# Reshaping an antibody surface against a coil-containing protein

The target is a coil-containing protein from Lentisphaerae bacterium ADurb.Bin242; the sequence used may be only one domain of it. The binder is an antibody Fv, a VH domain paired with a VL domain. Residues are numbered sequentially along each chain.

Target sequence: MIKKNEARTAYDASAEDCKNLLGMLKCTIENHSYESRMEGVHWGHVGDMNHLRQLLMEAQMSLNLDADTDEDGYMKDLAAELKTKRNA

Starting binder: VH: EVQLVQSGAEVKKPGSSVKVSCKASGYIFTNHPIHWVRQAPGQGLEWIGYINPRYDVTKYAQKFQGRVTLTSDKSTSTAYMELSSLRSEDTAVYYCARFDSHRKAMDVWGQGTTVTVSS VL: DIQMTQSPSSLSASVGDRVTITCRASEHIDDELSWYQQKPGKVPKLLIYNADNLQEGVPSRFSGSGSGTDFTLTISSLQPEDVATYYCQHSEELPLTFGQGTRLEIK

Folding the sequences together gives this model.
Amino acid sequence: MIKKNEARTAYDASAEDCKNLLGMLKCTIENHSYESRMEGVHWGHVGDMNHLRQLLMEAQMSLNLDADTDEDGYMKDLAAELKTKRNA
Amino acid sequence: EVQLVQSGAEVKKPGSSVKVSCKASGYIFTNHPIHWVRQAPGQGLEWIGYINPRYDVTKYAQKFQGRVTLTSDKSTSTAYMELSSLRSEDTAVYYCARFDSHRKAMDVWGQGTTVTVSS
Amino acid sequence: DIQMTQSPSSLSASVGDRVTITCRASEHIDDELSWYQQKPGKVPKLLIYNADNLQEGVPSRFSGSGSGTDFTLTISSLQPEDVATYYCQHSEELPLTFGQGTRLEIK
Repeated sequence: MIKKNEARTAYDASAEDCKNLLGMLKCTIENHSYESRMEGVHWGHVGDMNHLRQLLMEAQMSLNLDADTDEDGYMKDLAAELKTKRNA
Repeated sequence: EVQLVQSGAEVKKPGSSVKVSCKASGYIFTNHPIHWVRQAPGQGLEWIGYINPRYDVTKYAQKFQGRVTLTSDKSTSTAYMELSSLRSEDTAVYYCARFDSHRKAMDVWGQGTTVTVSS
Repeated sequence: DIQMTQSPSSLSASVGDRVTITCRASEHIDDELSWYQQKPGKVPKLLIYNADNLQEGVPSRFSGSGSGTDFTLTISSLQPEDVATYYCQHSEELPLTFGQGTRLEIK
């Protein structure tokens, strides 16, 4: 029996799931935007999207934070970058 | 399996009110609005309004504004339609339907509730 | 409000015929159009969503096309079980409105 690298198999499976979840999430956001148009946007919709945005920022940080950067600093910089991108 | 199960048939006198229930199962109730549609005998489909249980937001067709009230109970996954000041013209089958925002369509329908208004 | 006009109002065809039902919106609705089938004594059932997507479990002889204001439902080879009234509905804005329906019968 050839022993397969169990870590490689587990990593590849999880990475595939992450990529698939990102595609699904884009569709979910588009559906939410449709609902907000039909219903007339309100602060409940904004609250939903703000919460998702925070979760996505935390996900972005999880693979990019180094030993020399605190979480609050990373999140502040990321928020500033996102603000720049939506104003461009 | 996604299901919408409605309350039973009603016979009402003019001027009274009717309240129809629509119990949802097989999905997360707050993820989908519930629409209400009626069909008078031999007629087409007529949209009444909807409720979004996530926010308790309601919207009504102008024709029914002031006579219809849509509510929901998240603890029982049940939507309700109450129609007041009934007239013979309100005799119809009343449907609830789940709206799916990806399909932008009513993908699951209740079995219908016949409301008969007669003196 | 957006009005949906179906044509024809009724139609009689033979088994095996190609059947075409049209739906026109009074305003541009992109592809936000669905088709429902209601067999006699039954509840409406979703057939086509987003103008041309077949709902799961619907036979492949059904298809939809169109965008903007003019839409078509096609049955490529009519079967006896397709006797029903067909409705289009837009979902561009509230209120959601249905076409008046097309009654399809077998000759």

The starting design sat mainly on helical target residues between N31 and D48, with target H42 in a loop. In VH, CDR-H2 covered one end of the site: N52, V57 and K59 met target E39, R54 formed a salt bridge with target D48, and Y55 lay among target H42, G44, H45 and D48. CDR-H3 covered the other end, with F99 and K104 on target Y34 and S101 on target N31. In VL, E32 and E92 formed salt bridges with target R37, S91 made a backbone hydrogen bond to target Y34, and L94 rested on target M38.

Both the structures and the binding outcomes described here were computed, and none has been tested in the laboratory. Each mutant was compared with the running best, which at first was the starting design.

## VH Y55F

Y55, in CDR-H2, packed against target H42, G44, H45 and D48 and hydrogen-bonded to D48. Consider the change to phenylalanine, which removes only the hydroxyl. Relative to the running best, the predicted affinity was neither raised nor lowered appreciably, so Y55 stayed. F55 still packed on target H42, G44 and H45 but lost its contacts with D48. The retained aromatic ring probably supplied most of what mattered here.

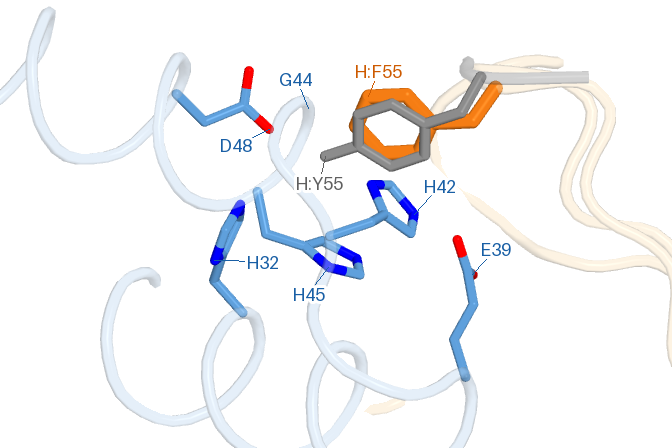
VH Y55F beside target H42, G44, H45 and D48, with the old side chain in gray, the new one in orange and target residues in blue. The close-ups each come from a single predicted structure, whose polar contacts are dashed; the text counts only contacts that most of the models share.

## VL S91R

S91, in CDR-L3, made a backbone hydrogen bond to target Y34. The R91 form of the binder was predicted to grip the target far less tightly, and the change was dropped. The model gave no dependable placement for R91, so its contacts cannot be read. A long, charged side chain may simply have been too bulky for a position held by a small one.

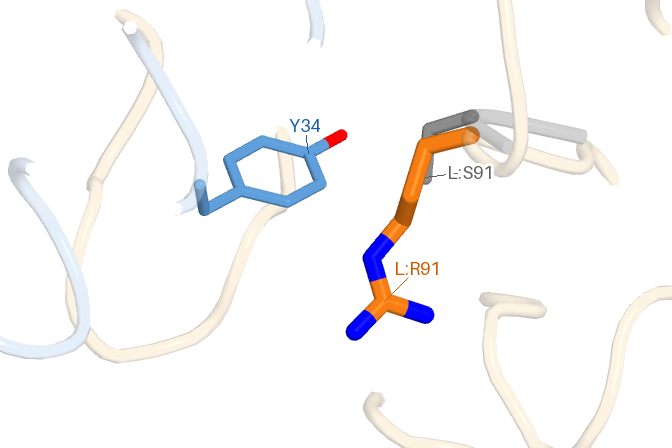
VL S91R beside target Y34.

## VH F99I

F99, in CDR-H3, packed on target Y34. When isoleucine was introduced, the complex with the target was predicted to be weaker, and F99 was kept. I99 made no lasting contact with the target. Isoleucine is also greasy, but it has no aromatic ring to set against the tyrosine, which may explain the loss.

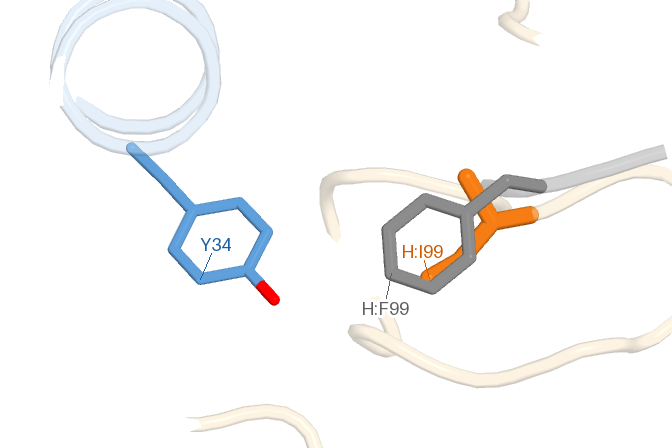
VH F99I beside target Y34.

## VH S101Q with VH K104L

Both changes fell in CDR-H3. S101 packed on target N31, while K104 packed on target Y34 with its positive charge close to that of target R37. Consider the two together: relative to the running best, the predicted affinity was lowered by a large margin, and neither was kept. The modeled position of both new side chains was too uncertain to interpret. Removing a charge near R37 did not rescue the pair, but the result cannot be assigned to either change.

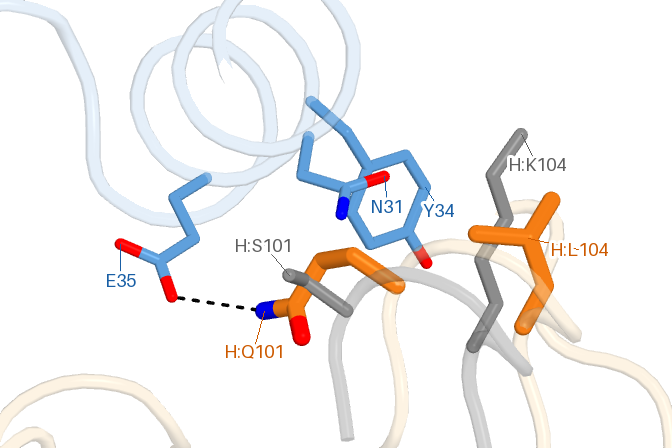
VH S101Q and K104L beside target N31, Y34 and E35.

## VH Y55W with VH F99D

This mutant put a larger aromatic residue at Y55, which held target H42, G44, H45 and D48, and an acid at F99, which packed on target Y34. It was predicted to grip the target about as tightly as the running best, which therefore stood unchanged. W55 packed on target H42, G44 and D48, while D99 only grazed Y34. In VL, S91 exchanged its backbone hydrogen bond to Y34 for packing, and E92 lost its salt bridge with target R37. These contacts do not explain why the prediction held level.

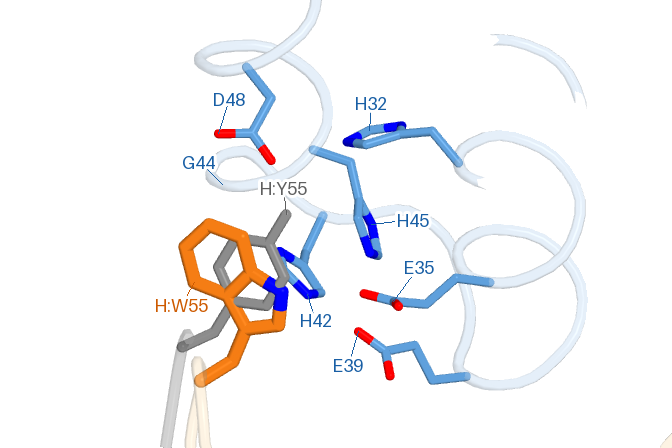
VH Y55W beside target H42, G44, H45 and D48.

## VH S101A with VL E92R

S101 packed on target N31. E92, in CDR-L3, made both a backbone hydrogen bond and a salt bridge to target R37. When alanine and arginine were introduced together, the complex was predicted to be tighter, and both changes were carried forward. A101 packed on target N31 and E35. R92 kept the backbone hydrogen bond but placed its positive charge near that of R37. The contacts at 92 look unfavorable, so they do not account for the gain, and the pair does not show which change was responsible.

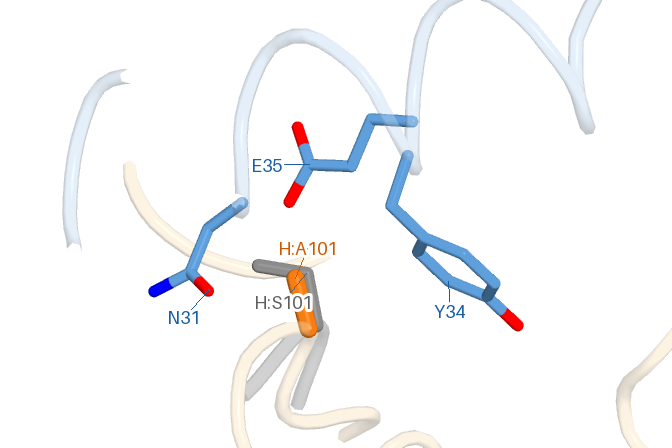
VH S101A beside target N31, Y34 and E35.

## VH Y55Q

In the new running best, Y55 packed on target H42, G44, H45 and D48 and hydrogen-bonded to H32 and D48. Consider glutamine in its place: relative to the running best, the predicted affinity was lowered, and Y55 remained. Q55 held no stable contact with the target. Nearby, Y50 lost its hydrogen bond to target E39, R54 its salt bridge with D48, and K59 its hydrogen bond to the backbone of E39. Glutamine is polar but has no ring, which probably left this patch poorly filled.

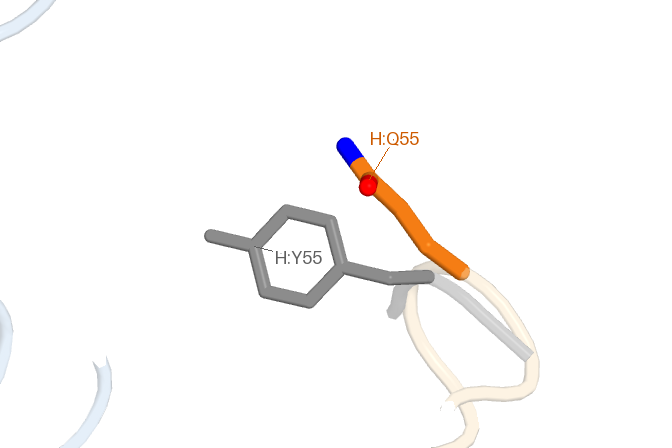
VH Y55Q, with the old binder laid onto the new pose and no target residue close enough to be drawn.

## VH R54N with VL L94E

R54, in CDR-H2, formed a salt bridge with target D48, and L94, in CDR-L3, packed on target M38. The double mutant was predicted to grip the target far less tightly, and both original residues were retained. Neither new side chain had a reliable modeled position. Asparagine cannot replace arginine's charge, and glutamate is a poor match for methionine, so either change could plausibly have hurt; the pair does not separate them.

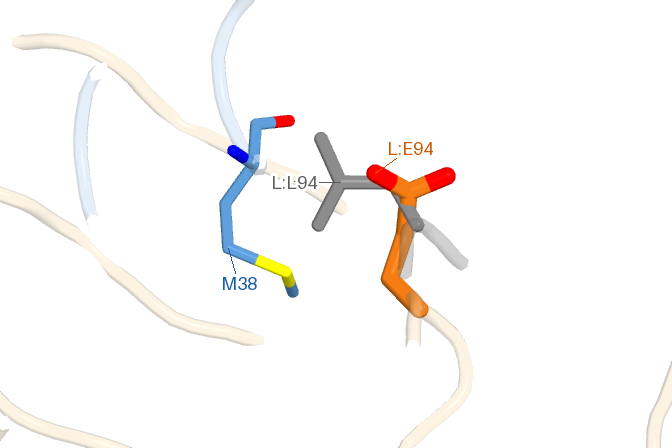
VL L94E beside target M38.

## VH Y55R

Y55 again held target H42, G44, H45 and D48, with hydrogen bonds to H32 and D48. When arginine was introduced, the complex was predicted to be far weaker, and the change was rejected. R55 formed a salt bridge with D48 but packed only on G44. N52 and R54 gained polar contacts with target E35, while Y50 lost its hydrogen bond to E39 and A101 its packing on E35. The new charge pairing probably could not make up for the lost aromatic packing.

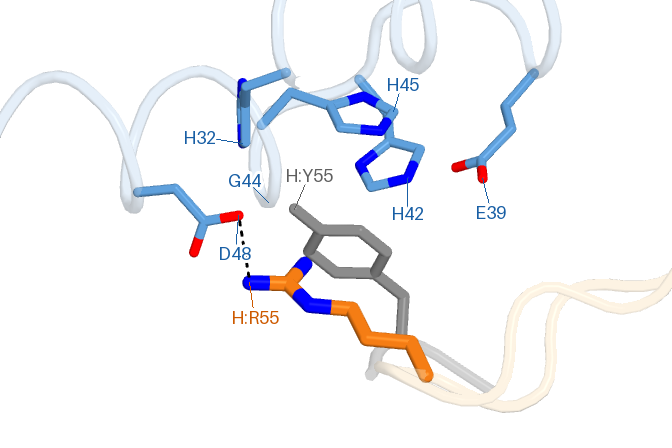
VH Y55R beside target H32, H42, G44, H45 and D48.

## VH F99N with VL R92Y

F99 packed on target Y34. R92 had a backbone hydrogen bond to target R37 and a like charge close to it. Consider both changes at once: relative to the running best, the predicted affinity was neither raised nor lowered to any clear degree, and neither was adopted. N99 found no steady partner on the target. Y92 kept the backbone hydrogen bond and removed the nearby like charge. A loss at 99 may have been offset by relief at 92, but the pair cannot confirm this.

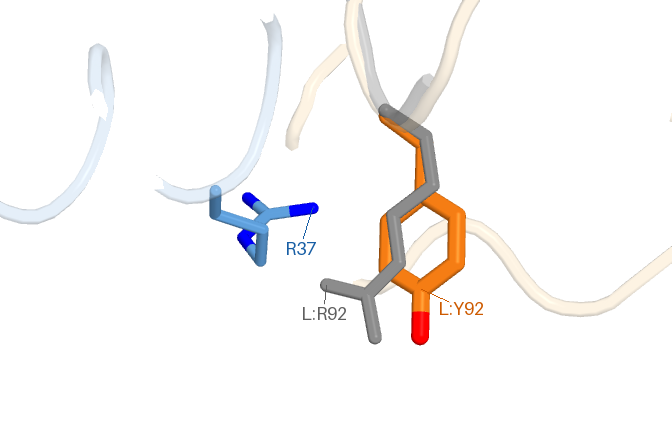
VL R92Y beside target R37.

## VH A101L

A101 packed on target N31 and E35. The L101 form of the binder was predicted to grip the target more tightly, and leucine joined the running best. L101 reached target Y34 as well as N31 and E35, and N52 gained a hydrogen bond to E35. The larger nonpolar side chain probably covered more of the surface between these residues.

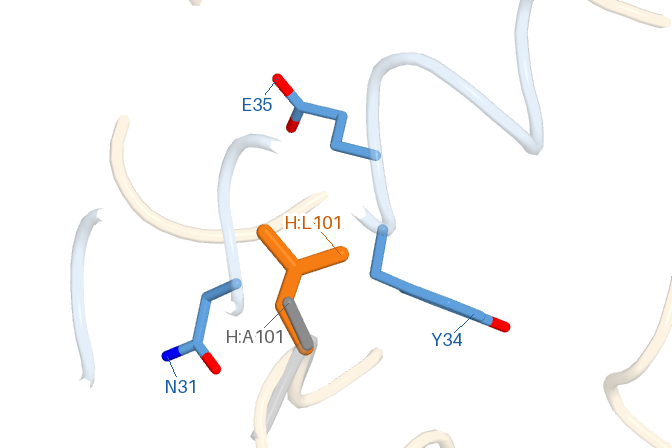
VH A101L beside target N31, Y34 and E35.

## VH P33S

P33, in CDR-H1, made only marginal contact with target E35. When serine was introduced, the complex was predicted to be tighter, and the change was carried forward. S33 itself had no firm contact with the target, though V57 now packed on target H42. The benefit may have been indirect, since the contacts at 33 do not explain it.

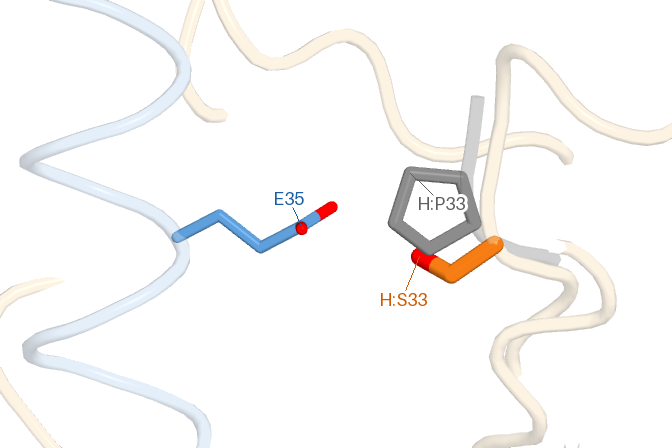
VH P33S beside target E35.

## VH Y50R

Y50, in CDR-H2, hydrogen-bonded to target E39. Consider arginine here: relative to the running best, the predicted affinity was lowered, and Y50 was kept. R50 formed salt bridges with both E35 and E39. However, Y55 lost its hydrogen bond to target H32 and its packing on D48, and V57 lost its packing on H42. The added charge pairing probably came at too high a cost to its neighbors.

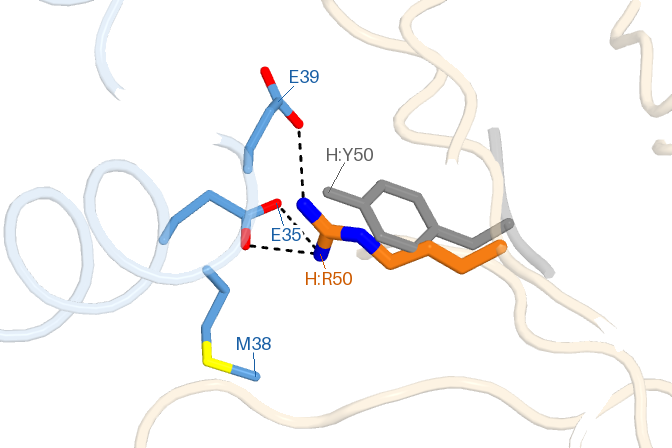
VH Y50R beside target E35, M38 and E39.

## VL E93D

E93, in CDR-L3, had only a glancing contact with target M38. The D93 form was predicted to grip the target about as tightly as the running best, so E93 stayed. D93 formed a salt bridge with target R37. Because E32 already paired with R37, a second acid there may have added little.

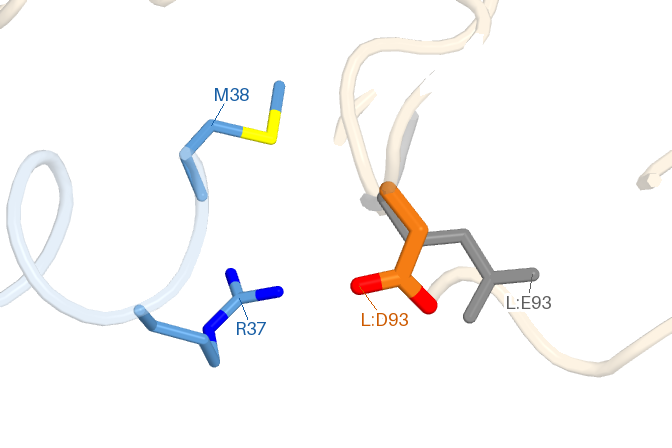
VL E93D beside target R37 and M38.

## VH V57S

V57, in CDR-H2, packed on target E39 and H42. When serine was introduced, the complex was predicted to be weaker, and valine was retained. S57 scarcely met either residue. Y50, F99 and L94 gained contacts, but N52 lost its packing on E39, R54 its salt bridge with D48, and K59 its hydrogen bond to the backbone of E39. Serine is smaller and more polar, and probably covered this spot too thinly.

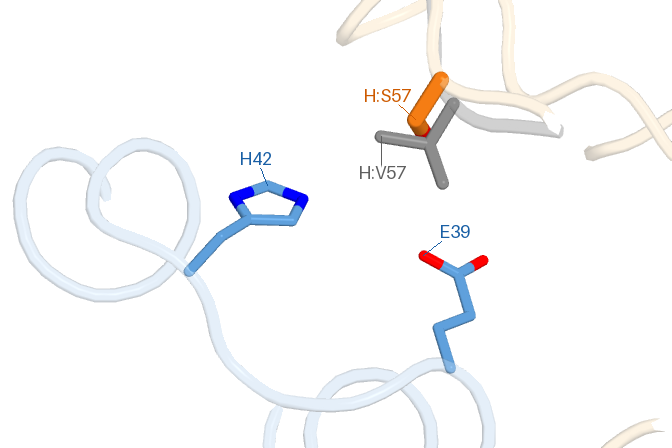
VH V57S beside target E39 and H42.

## VH N52M with VL E32Y

N52 hydrogen-bonded to target E35 and E39 and packed on E39. E32, in CDR-L1, formed a salt bridge with target R37. Consider the two changes together: relative to the running best, the predicted affinity was lowered greatly, and both were discarded. Neither M52 nor Y32 could be placed with confidence. Methionine cannot replace asparagine's side-chain hydrogen bonds, and tyrosine lacks glutamate's charge, but the individual costs remain unknown.

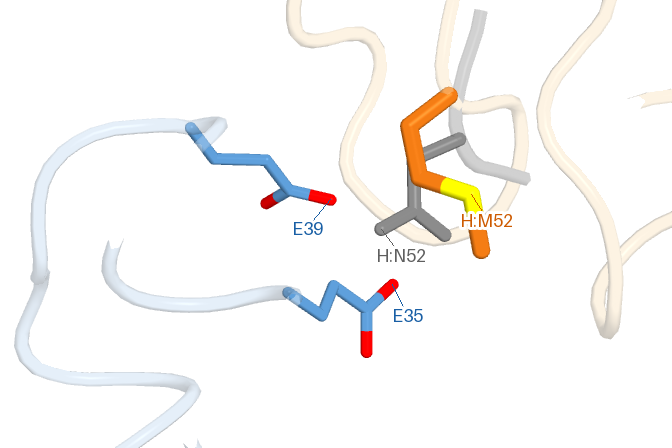
VH N52M beside target E35 and E39.

## VL S91D

S91 still made its backbone hydrogen bond to target Y34. The D91 form was predicted to grip the target less tightly, and S91 was kept. D91 preserved that bond and added another hydrogen bond to Y34, so the contacts alone do not explain the decline. A cost from placing a charge here is possible but not shown.

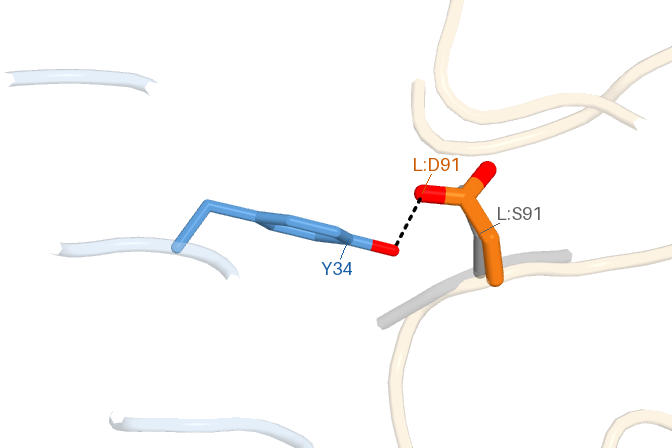
VL S91D beside target Y34.

## The final design

The overall best was the P33S mutant, which carried VH P33S, VH S101L (reached through alanine) and VL E92R. It was predicted to bind far better than the starting design, although its modeled interface deserves only moderate confidence.

Final binder: VH: EVQLVQSGAEVKKPGSSVKVSCKASGYIFTNHSIHWVRQAPGQGLEWIGYINPRYDVTKYAQKFQGRVTLTSDKSTSTAYMELSSLRSEDTAVYYCARFDLHRKAMDVWGQGTTVTVSS VL: DIQMTQSPSSLSASVGDRVTITCRASEHIDDELSWYQQKPGKVPKLLIYNADNLQEGVPSRFSGSGSGTDFTLTISSLQPEDVATYYCQHSRELPLTFGQGTRLEIK

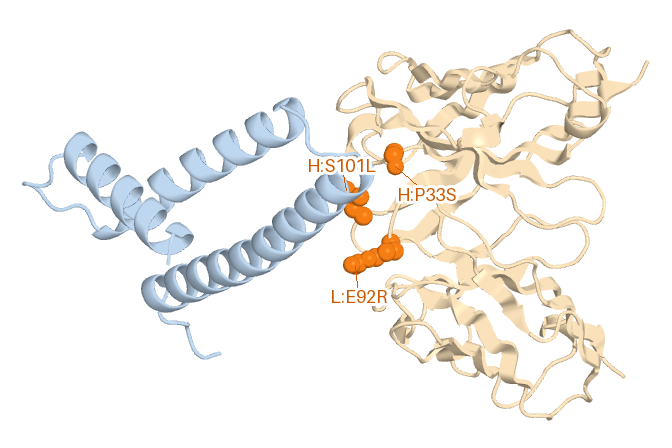
The whole final complex, with the target in pale blue, the binder in pale orange and the side chains that differ from the start as orange spheres.

## What this target wants from a binder

The predictions favor an aromatic residue at VH 55, against target H42, G44, H45 and D48. Phenylalanine held level with tyrosine, as did tryptophan when paired with another change, while glutamine and arginine fared worse. At VH 101, they favor a nonpolar side chain large enough to span target N31, Y34 and E35: leucine improved on alanine. At VH 57, valine was favored over serine beside target E39 and H42.

Around the acidic residues E35, E39 and D48, the modeled contacts favor keeping the existing polar network. VH Y50 did better than arginine despite arginine's extra salt bridges. VH N52 and R54 also appear worth keeping, though each was changed only alongside another residue. The same doubt applies to VL E32, which pairs with target R37, and VL L94, which rests on target M38.

VL 91 favored small serine over arginine or aspartate. At VH 99, phenylalanine was favored over isoleucine, but polar substitutes held level when paired with other changes, so the need for an aromatic there is less certain. Serine at VH 33 was favored without a clear contact to explain it, and arginine at VL 92 was favored only as part of a pair.

The main thing to avoid is trading a well-packed side chain for a new charge simply because an opposite charge lies nearby. At VH 50 and 55, new salt bridges formed, yet binding was still predicted to weaken as neighboring contacts were lost.